# Reading a Nanobody Interface on an Oxalobacteraceae Restriction Endonuclease

The target is a restriction endonuclease from Oxalobacteraceae.

Target sequence: MSLKKLRQLRRQAFEKQNHLCYYCKLPMWEQDQQQFARGQGVPARLVKYGRCTAEHLVARKDGGRDLPENIVAACLWCNASRHRGRQHCAPDPTAYKTRVSQLVGQGIWHPVIASKLARALT

Starting nanobody, numbered sequentially from its first residue: QVQLVESGGGLVQPGGSLRLSCAASGFTDPPFPMGWYRQAPGKQRELVARFDILEGIIYADSVKGRFTISGDNAKNTVYLQMNSLKPEDTAVYYCNAETMNDENYRNWIHYWGQGTQVTVSS

In silico complex, binder last:
Amino acid sequence: MSLKKLRQLRRQAFEKQNHLCYYCKLPMWEQDQQQFARGQGVPARLVKYGRCTAEHLVARKDGGRDLPENIVAACLWCNASRHRGRQHCAPDPTAYKTRVSQLVGQGIWHPVIASKLARALT
Amino acid sequence: QVQLVESGGGLVQPGGSLRLSCAASGFTDPPFPMGWYRQAPGKQRELVARFDILEGIIYADSVKGRFTISGDNAKNTVYLQMNSLKPEDTAVYYCNAETMNDENYRNWIHYWGQGTQVTVSS
């Protein structure tokens, strides 16, 4: 599968989702991270976690394909967290979305959210 | 340089208590997940307690109700309060932390401390 097709699918999902992450519903950015950091009040060191990525609902290692029905736009944090580790299949997309929503509601999911409480740690 | 430094181990009688500390330094972001593993002589390293991304706080069955994991974001430190210690808790206790791998965000980077010895005996 080409990177051009994957970027096109991601962009289509990003627009369909009104620039919000499929899982956590937080804003994402594609190209202008400086504008995003200023607009969202996000420290530069954490802005990467809001980057828009192509999320495979069925992971490639589990046989997922680069098709419109399998690609959503998800922020880097949600995408990487869902696919972390090599021992198990990624969590079911619906179950993961529900769990992420719960953690977002508790204010403990995303590094951007946590960073607003923890700026003195360094 | 990224470092995890454990402290608080020692020799204690059965039924006693110890508190382990793990100070994290040199990380650009606070590492997450974080937790404690242990390895007894002749055995494989096993999970003791961890702050997990999705599951929250996880304990091994053998320590539930006796051990408590906690954290201090201001000090970038994770603690393990160990109460009602038993001879079978004798092990080297290791702090573990993970960070996202920017080059392969599905294959996170693990960091380990050098360990602190806990010995429970008469």

The structures and binding effects described here are plausible, but all of them were computed and none was measured.

## Phe32→Val

Predicted affinity after Phe32→Val stood level with that of the reference, which at this point was the starting design. Phe32 sits in CDR1, where its ring packed against the target's Trp77. Val32 made no steady contact with the target. The smaller side chain probably could not cover the tryptophan as the ring had, yet losing that one contact carried no predicted cost. The reference stayed as it was.

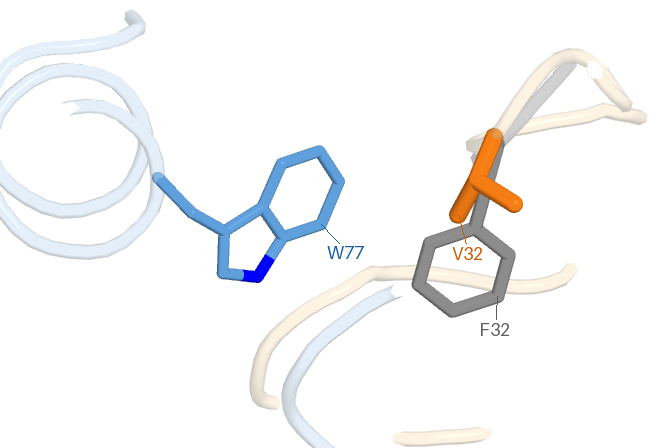
Close-up of Phe32→Val, with the old side chain in gray, the new one in orange and the target's Trp77 in blue. The close-ups each come from a single predicted structure, whose polar contacts are dashed; the text follows the consensus of the predictions, so the two can differ.

## Pro33→Ala

Carrying Pro33→Ala, the binder was predicted to attach to the target more firmly. Pro33, next door in CDR1, had packed on the target's Arg84, and Ala33 touched nothing steadily. The gain appeared at its neighbor: the binder's Phe32, previously on Trp77, now also packed on Ser81, Arg84 and Trp109. A backbone-to-backbone hydrogen bond between the binder's Arg106 and the target's Gly85 was lost. Perhaps the smaller alanine left the aromatic ring freer to settle among these residues. Ala33 was carried forward into the new reference.

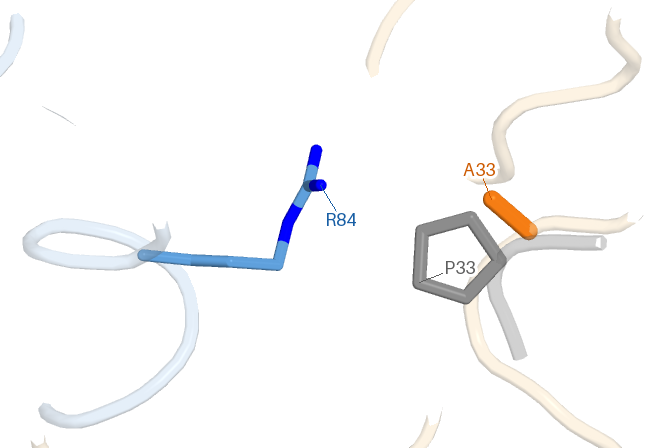
Close-up of Pro33→Ala beside the target's Arg84.

## Arg50→Gly with Asp102→Asn

Relative to the reference, this pair of edits made the predicted interaction with the target neither stronger nor weaker. In CDR2, Arg50 had sat close to the target's Arg84, positive near positive; Gly50 made no steady contact. In CDR3, Asp102 had formed a salt bridge with the target's Lys48, while the uncharged Asn102 only grazed it. Elsewhere, the binder's Ile53 gained packing on Trp77, and its Glu98 gained a salt bridge with Arg86. Relief of the like charges may have offset the lost salt bridge, but this mutant cannot separate the two edits. Neither was kept.

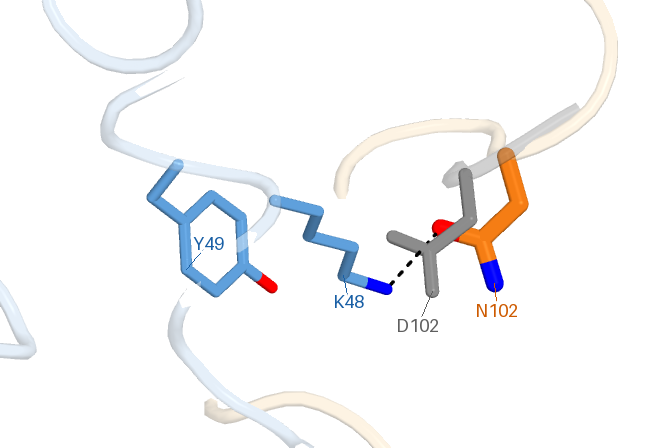
Close-up of Asp102→Asn, with the target's Lys48 and Tyr49.

## Met100→Pro

Bearing the Met100→Pro substitution, the binder was predicted to bind the target far less strongly. Met100, in CDR3, had packed on the target's Tyr49, Leu76 and Ala80. Pro100 packed on Trp77 instead and lost all three, and the binder's Asp29 also lost its packing on Tyr49. A long, flexible, nonpolar side chain likely suits this greasy patch better than a short, rigid one. The reference kept Met100.

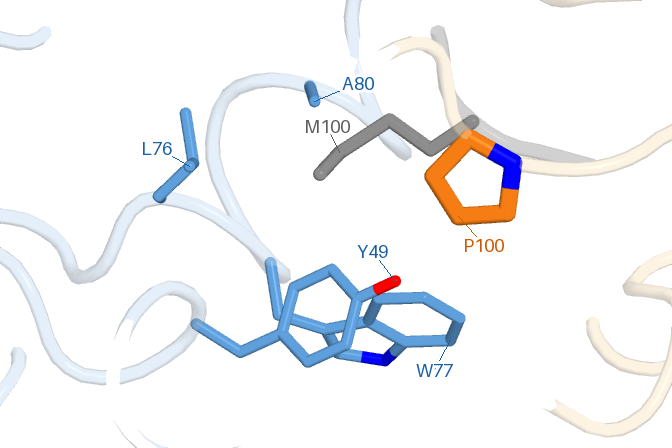
Close-up of Met100→Pro among the target's Tyr49, Leu76, Trp77 and Ala80.

## Phe51→Tyr

Predicted affinity after Phe51→Tyr stood level with that of the reference. Residue 51 is in CDR2, and neither the phenylalanine nor the tyrosine made steady contact with the target. The edit adds only a hydroxyl to an aromatic ring, so a small effect is unsurprising at a position without contacts. Phe51 stayed.

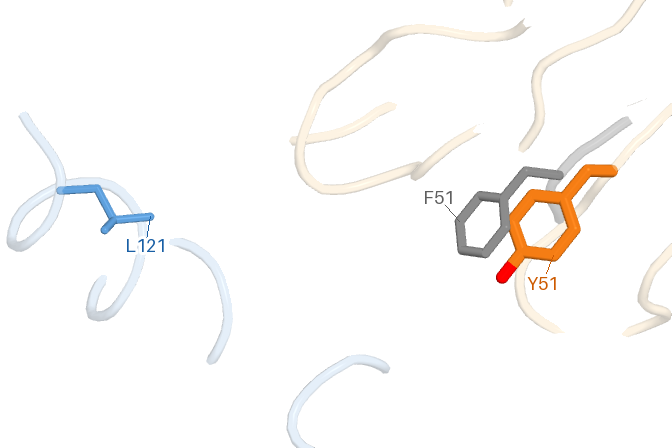
Close-up of Phe51→Tyr, with the target's Leu121.

## Asp52→Ile

Carrying Asp52→Ile, the binder was predicted to attach to the target far less firmly. Asp52, in CDR2, had made a salt bridge with the target's Arg84. Isoleucine has no charge with which to replace it. The modelling could not place this mutant reliably on the target, so its new contacts are unknown, but the loss of a negative charge facing an arginine is a likely part of the cause. Asp52 stayed.

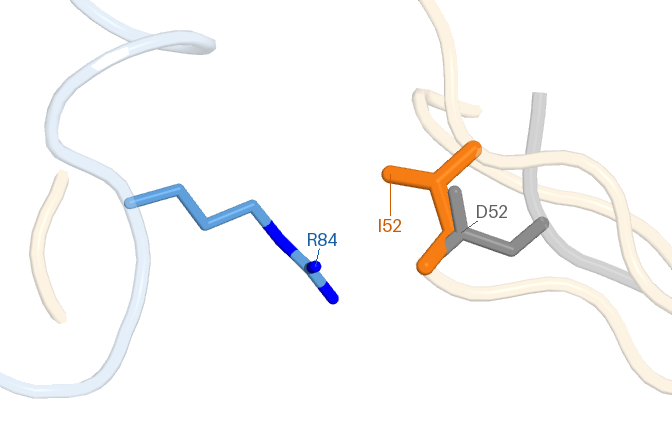
Close-up of Asp52→Ile beside the target's Arg84.

## Phe32→Ile

Relative to the reference, Phe32→Ile made the predicted interaction with the target weaker. With Ala33 beside it, Phe32 had been packing on Trp77, Ser81, Arg84 and Trp109. Ile32 kept only Trp77 and Arg84. The binder's Pro30 gained packing on Pro111, while Asp29 lost a salt bridge with Arg45 and Tyr105 lost its contact with Ala80. An aliphatic side chain probably covers this site less fully than a flat aromatic ring. Phe32 stayed.

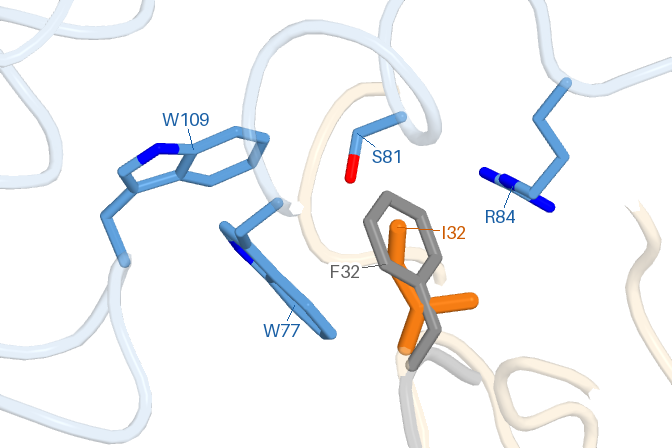
Close-up of Phe32→Ile, with the target's Trp77, Ser81, Arg84 and Trp109.

## Arg106→Tyr

Bearing the Arg106→Tyr substitution, the binder was predicted to bind the target with unchanged strength. Arg106, in CDR3, had packed on the target's His83 and hydrogen-bonded to it. Tyr106 kept the packing, lost that hydrogen bond and gained a backbone-to-backbone one with Gly85. Tyrosine's ring can stack on histidine much as arginine can, which may be why the exchange came out even. Arg106 stayed.

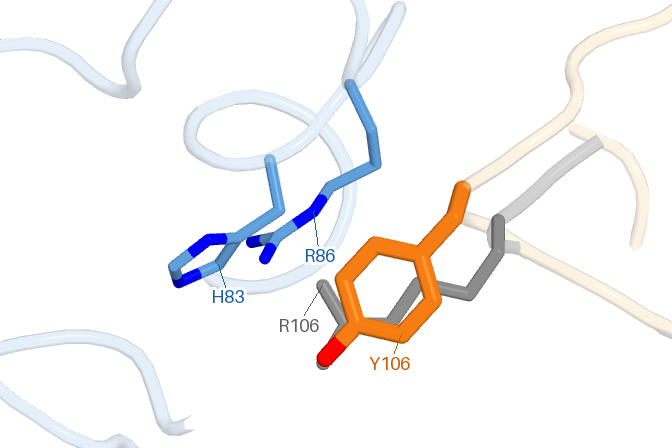
Close-up of Arg106→Tyr, with the target's His83 and Arg86.

## Gly56→Ser

Predicted affinity after Gly56→Ser stood far below that of the reference. Gly56, in CDR2, had made only marginal contact with the target's Arg99, and the mutant's placement on the target was too uncertain to read. The contacts therefore do not explain so large a loss from so small an edit. Gly56 stayed.

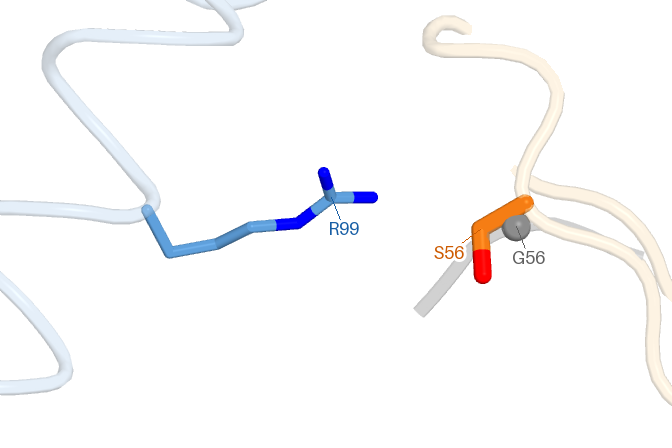
Close-up of Gly56→Ser, laid onto the earlier design's pose, with the target's Arg99.

## Tyr105→Arg

Carrying Tyr105→Arg, the binder was predicted to attach to the target with equal firmness. Tyr105, in CDR3, had packed on the target's Leu76 and Ala80, and Arg105 packed on the same two. The binder's Arg106 gained a backbone-to-backbone hydrogen bond with Gly85, while Asp29 lost its salt bridge with Arg45. The carbon chain of arginine can probably cover small nonpolar residues about as well as the ring did. Tyr105 stayed.

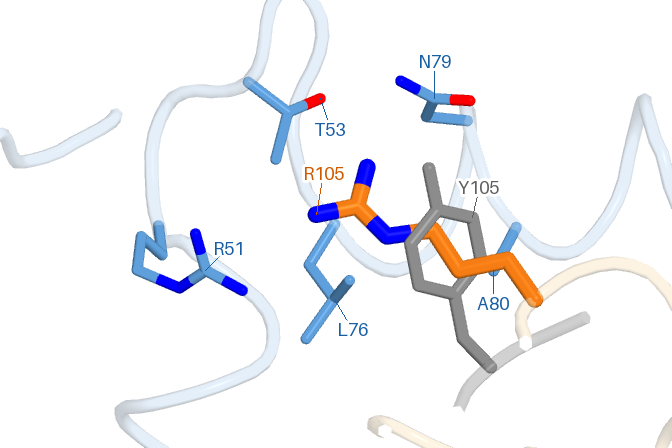
Close-up of Tyr105→Arg, with the target's Arg51, Thr53, Leu76, Asn79 and Ala80.

## Tyr105→Lys

Relative to the reference, Tyr105→Lys made the predicted interaction with the target neither stronger nor weaker. Lys105 again packed on Leu76 and Ala80, just as the tyrosine had. Lysine also has a long carbon chain beneath its charge, which likely serves the same purpose here. Tyr105 stayed.

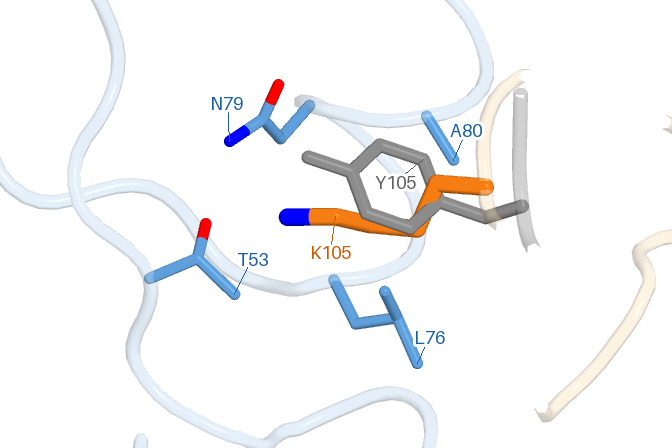
Close-up of Tyr105→Lys, with the target's Thr53, Leu76, Asn79 and Ala80.

## Arg50→Gly

Bearing the Arg50→Gly substitution on its own, the binder was predicted to bind the target with unchanged strength. The edit removed a positive charge lying near the target's Arg84, and Gly50 made no steady contact in its place. Relief from repulsion might have been expected to help, but none showed, so the like charges probably cost little here. Arg50 stayed.

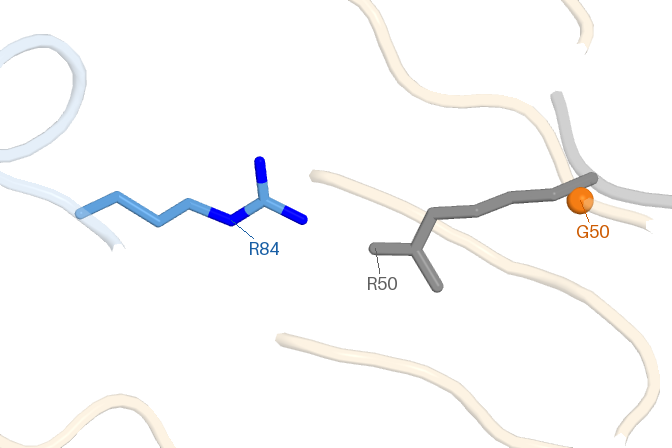
Close-up of Arg50→Gly beside the target's Arg84.

## Phe32→Tyr

Predicted affinity after Phe32→Tyr stood above that of the reference. Tyr32 kept the packing on the target's Trp77, Ser81 and Arg84 but gave up Trp109. Those contacts show only a loss, so they do not explain the gain; the added hydroxyl may suit the more polar side of this site. Tyr32 was carried forward alongside Ala33.

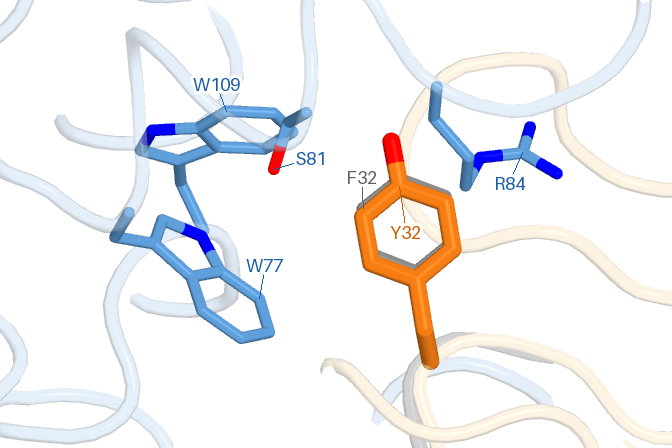
Close-up of Phe32→Tyr, with the target's Trp77, Ser81, Arg84 and Trp109.

## Pro31→Ile with Leu54→Tyr

Carrying Pro31→Ile and Leu54→Tyr together, the binder was predicted to attach to the target more firmly. In CDR1, Pro31 had made no steady contact, whereas Ile31 packed on the target's Leu117. In CDR2, Leu54 had packed on Tyr96 and Trp109; Tyr54 kept both and added Pro91 and Arg99. The backbone hydrogen bond from residue 54 to Arg99 survived. The binder's Pro30 also gained packing on Tyr49 and Pro111. Broader nonpolar and aromatic coverage probably helped, though the share owed to each edit is unknown. Both were carried forward.

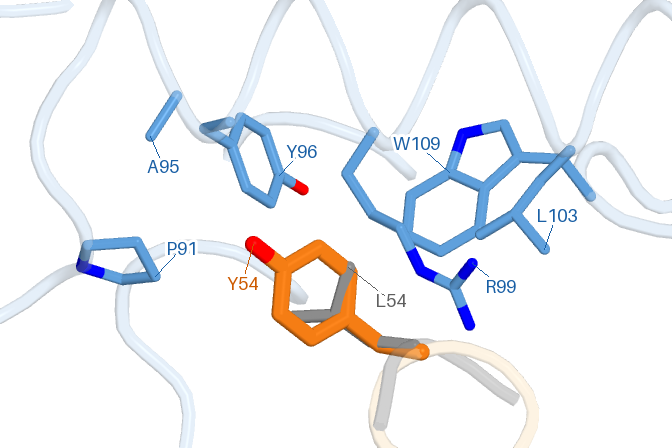
Close-up of Leu54→Tyr, with the target's Pro91, Ala95, Tyr96, Arg99, Leu103 and Trp109.

## Ile57→Ala with Arg106→Tyr

Relative to the reference, this pair made the predicted interaction with the target weaker. Residue 57, in CDR2, made no steady contact before or after. Arg106 had only brushed His83 and Arg86, while Tyr106 packed on Lys61, Arg86 and Gln87. The binder's Asp102 gained packing on Leu76 and Tyr105 on Asn79, but Tyr54 lost Pro91. On balance the contacts do not account for the drop, and the two edits cannot be separated here. Neither was kept.

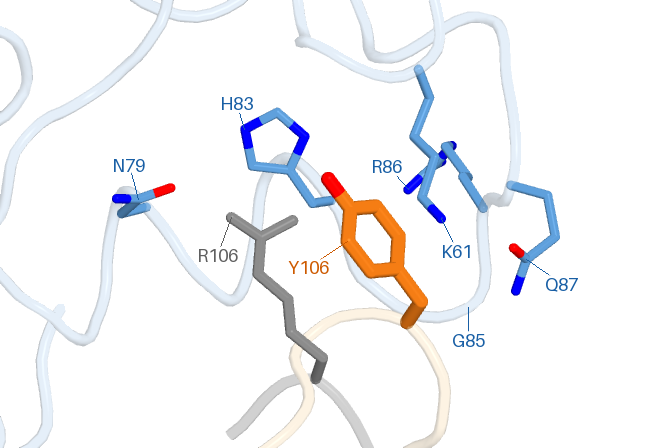
Close-up of Arg106→Tyr, with the target's Lys61, Asn79, His83, Gly85, Arg86 and Gln87.

## Arg106→Tyr with Trp108→Gly

Bearing these two substitutions, the binder was predicted to bind the target less strongly. Trp108, in CDR3, had packed on the target's Ala80, Ser81 and Arg84; Gly108 held none of them. Tyr106 gained a backbone-to-backbone hydrogen bond with Gly85. Losing the large aromatic surface of the tryptophan is a plausible cause, but the pairing leaves that unproven. Neither edit was kept.

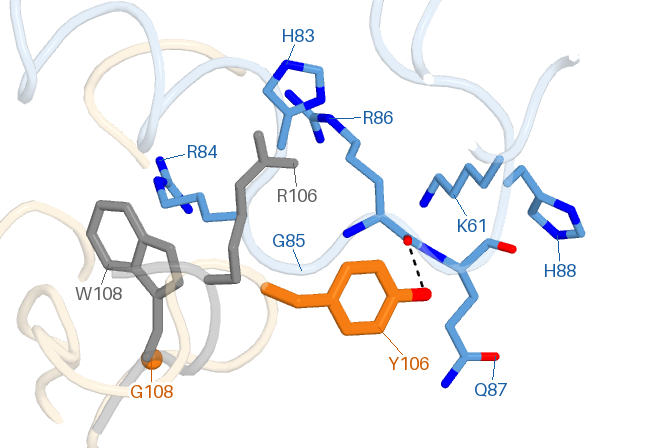
Close-up of Arg106→Tyr and Trp108→Gly, with the target's Lys61, His83, Arg84, Gly85, Arg86, Gln87 and His88.

## Tyr32→Leu

Predicted affinity after Tyr32→Leu stood below that of the reference. Tyr32 had packed on the target's Trp77, Ser81 and Arg84 and hydrogen-bonded to Ser81. Leu32 kept Trp77 and Arg84 but lost Ser81 altogether, and the binder's Met100 lost its packing on Leu76. Leucine has neither a ring nor a polar group, which probably explains the poorer fit. Tyr32 stayed.

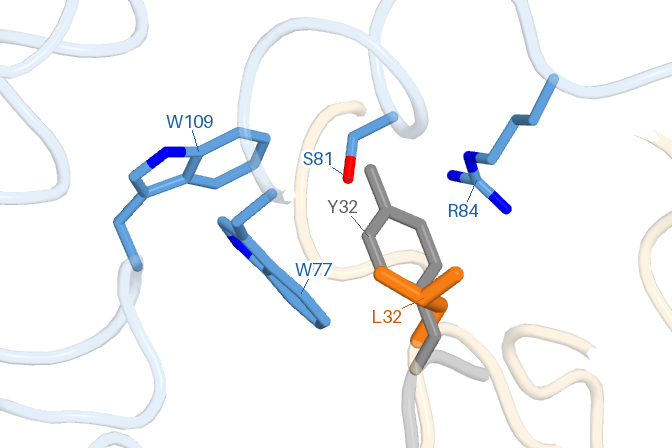
Close-up of Tyr32→Leu, with the target's Trp77, Ser81, Arg84 and Trp109.

## The final design

The best design overall carries Pro31→Ile, Phe32→Tyr, Pro33→Ala and Leu54→Tyr, and is predicted to bind far more strongly than the starting nanobody.

Final nanobody sequence: QVQLVESGGGLVQPGGSLRLSCAASGFTDPIYAMGWYRQAPGKQRELVARFDIYEGIIYADSVKGRFTISGDNAKNTVYLQMNSLKPEDTAVYYCNAETMNDENYRNWIHYWGQGTQVTVSS

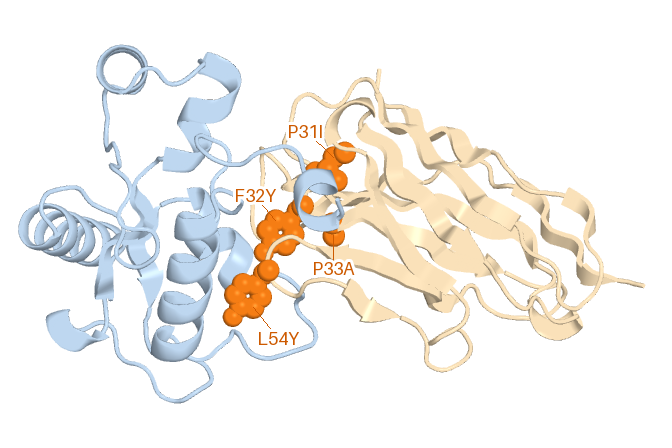
The whole final complex, with the target in pale blue, the binder in pale orange and the side chains that differ from the start as orange spheres.

## What this target wants from a binder

The predictions favor an aromatic residue at binder position 32, facing the target's Trp77, Ser81 and Arg84. Tyrosine came out ahead of phenylalanine, and isoleucine and leucine each fell short of the ring they replaced. Valine matched phenylalanine only in the starting design, where the ring touched little. A small alanine at 33 is favored beside it.

Position 52 calls for a negative charge to meet Arg84, and position 100 for a flexible, nonpolar methionine over Tyr49, Leu76 and Ala80. Proline at 100 is best avoided, as is serine at 56, where glycine is favored for reasons the contacts leave open.

Isoleucine at 31 and tyrosine at 54 are favored as a pair, reaching Leu117 and the patch around Tyr96 and Trp109. Tryptophan at 108 is probably worth keeping, though its loss was tested only alongside another edit, and the same doubt hangs over isoleucine at 57.

Other positions look forgiving. Residue 105 accepted tyrosine, arginine or lysine, 50 accepted glycine, and 51 accepted tyrosine. Tyrosine at 106 was neutral when tried alone. The salt bridge from Asp102 to Lys48 may matter less than it appears, since losing it together with Arg50 carried no predicted cost.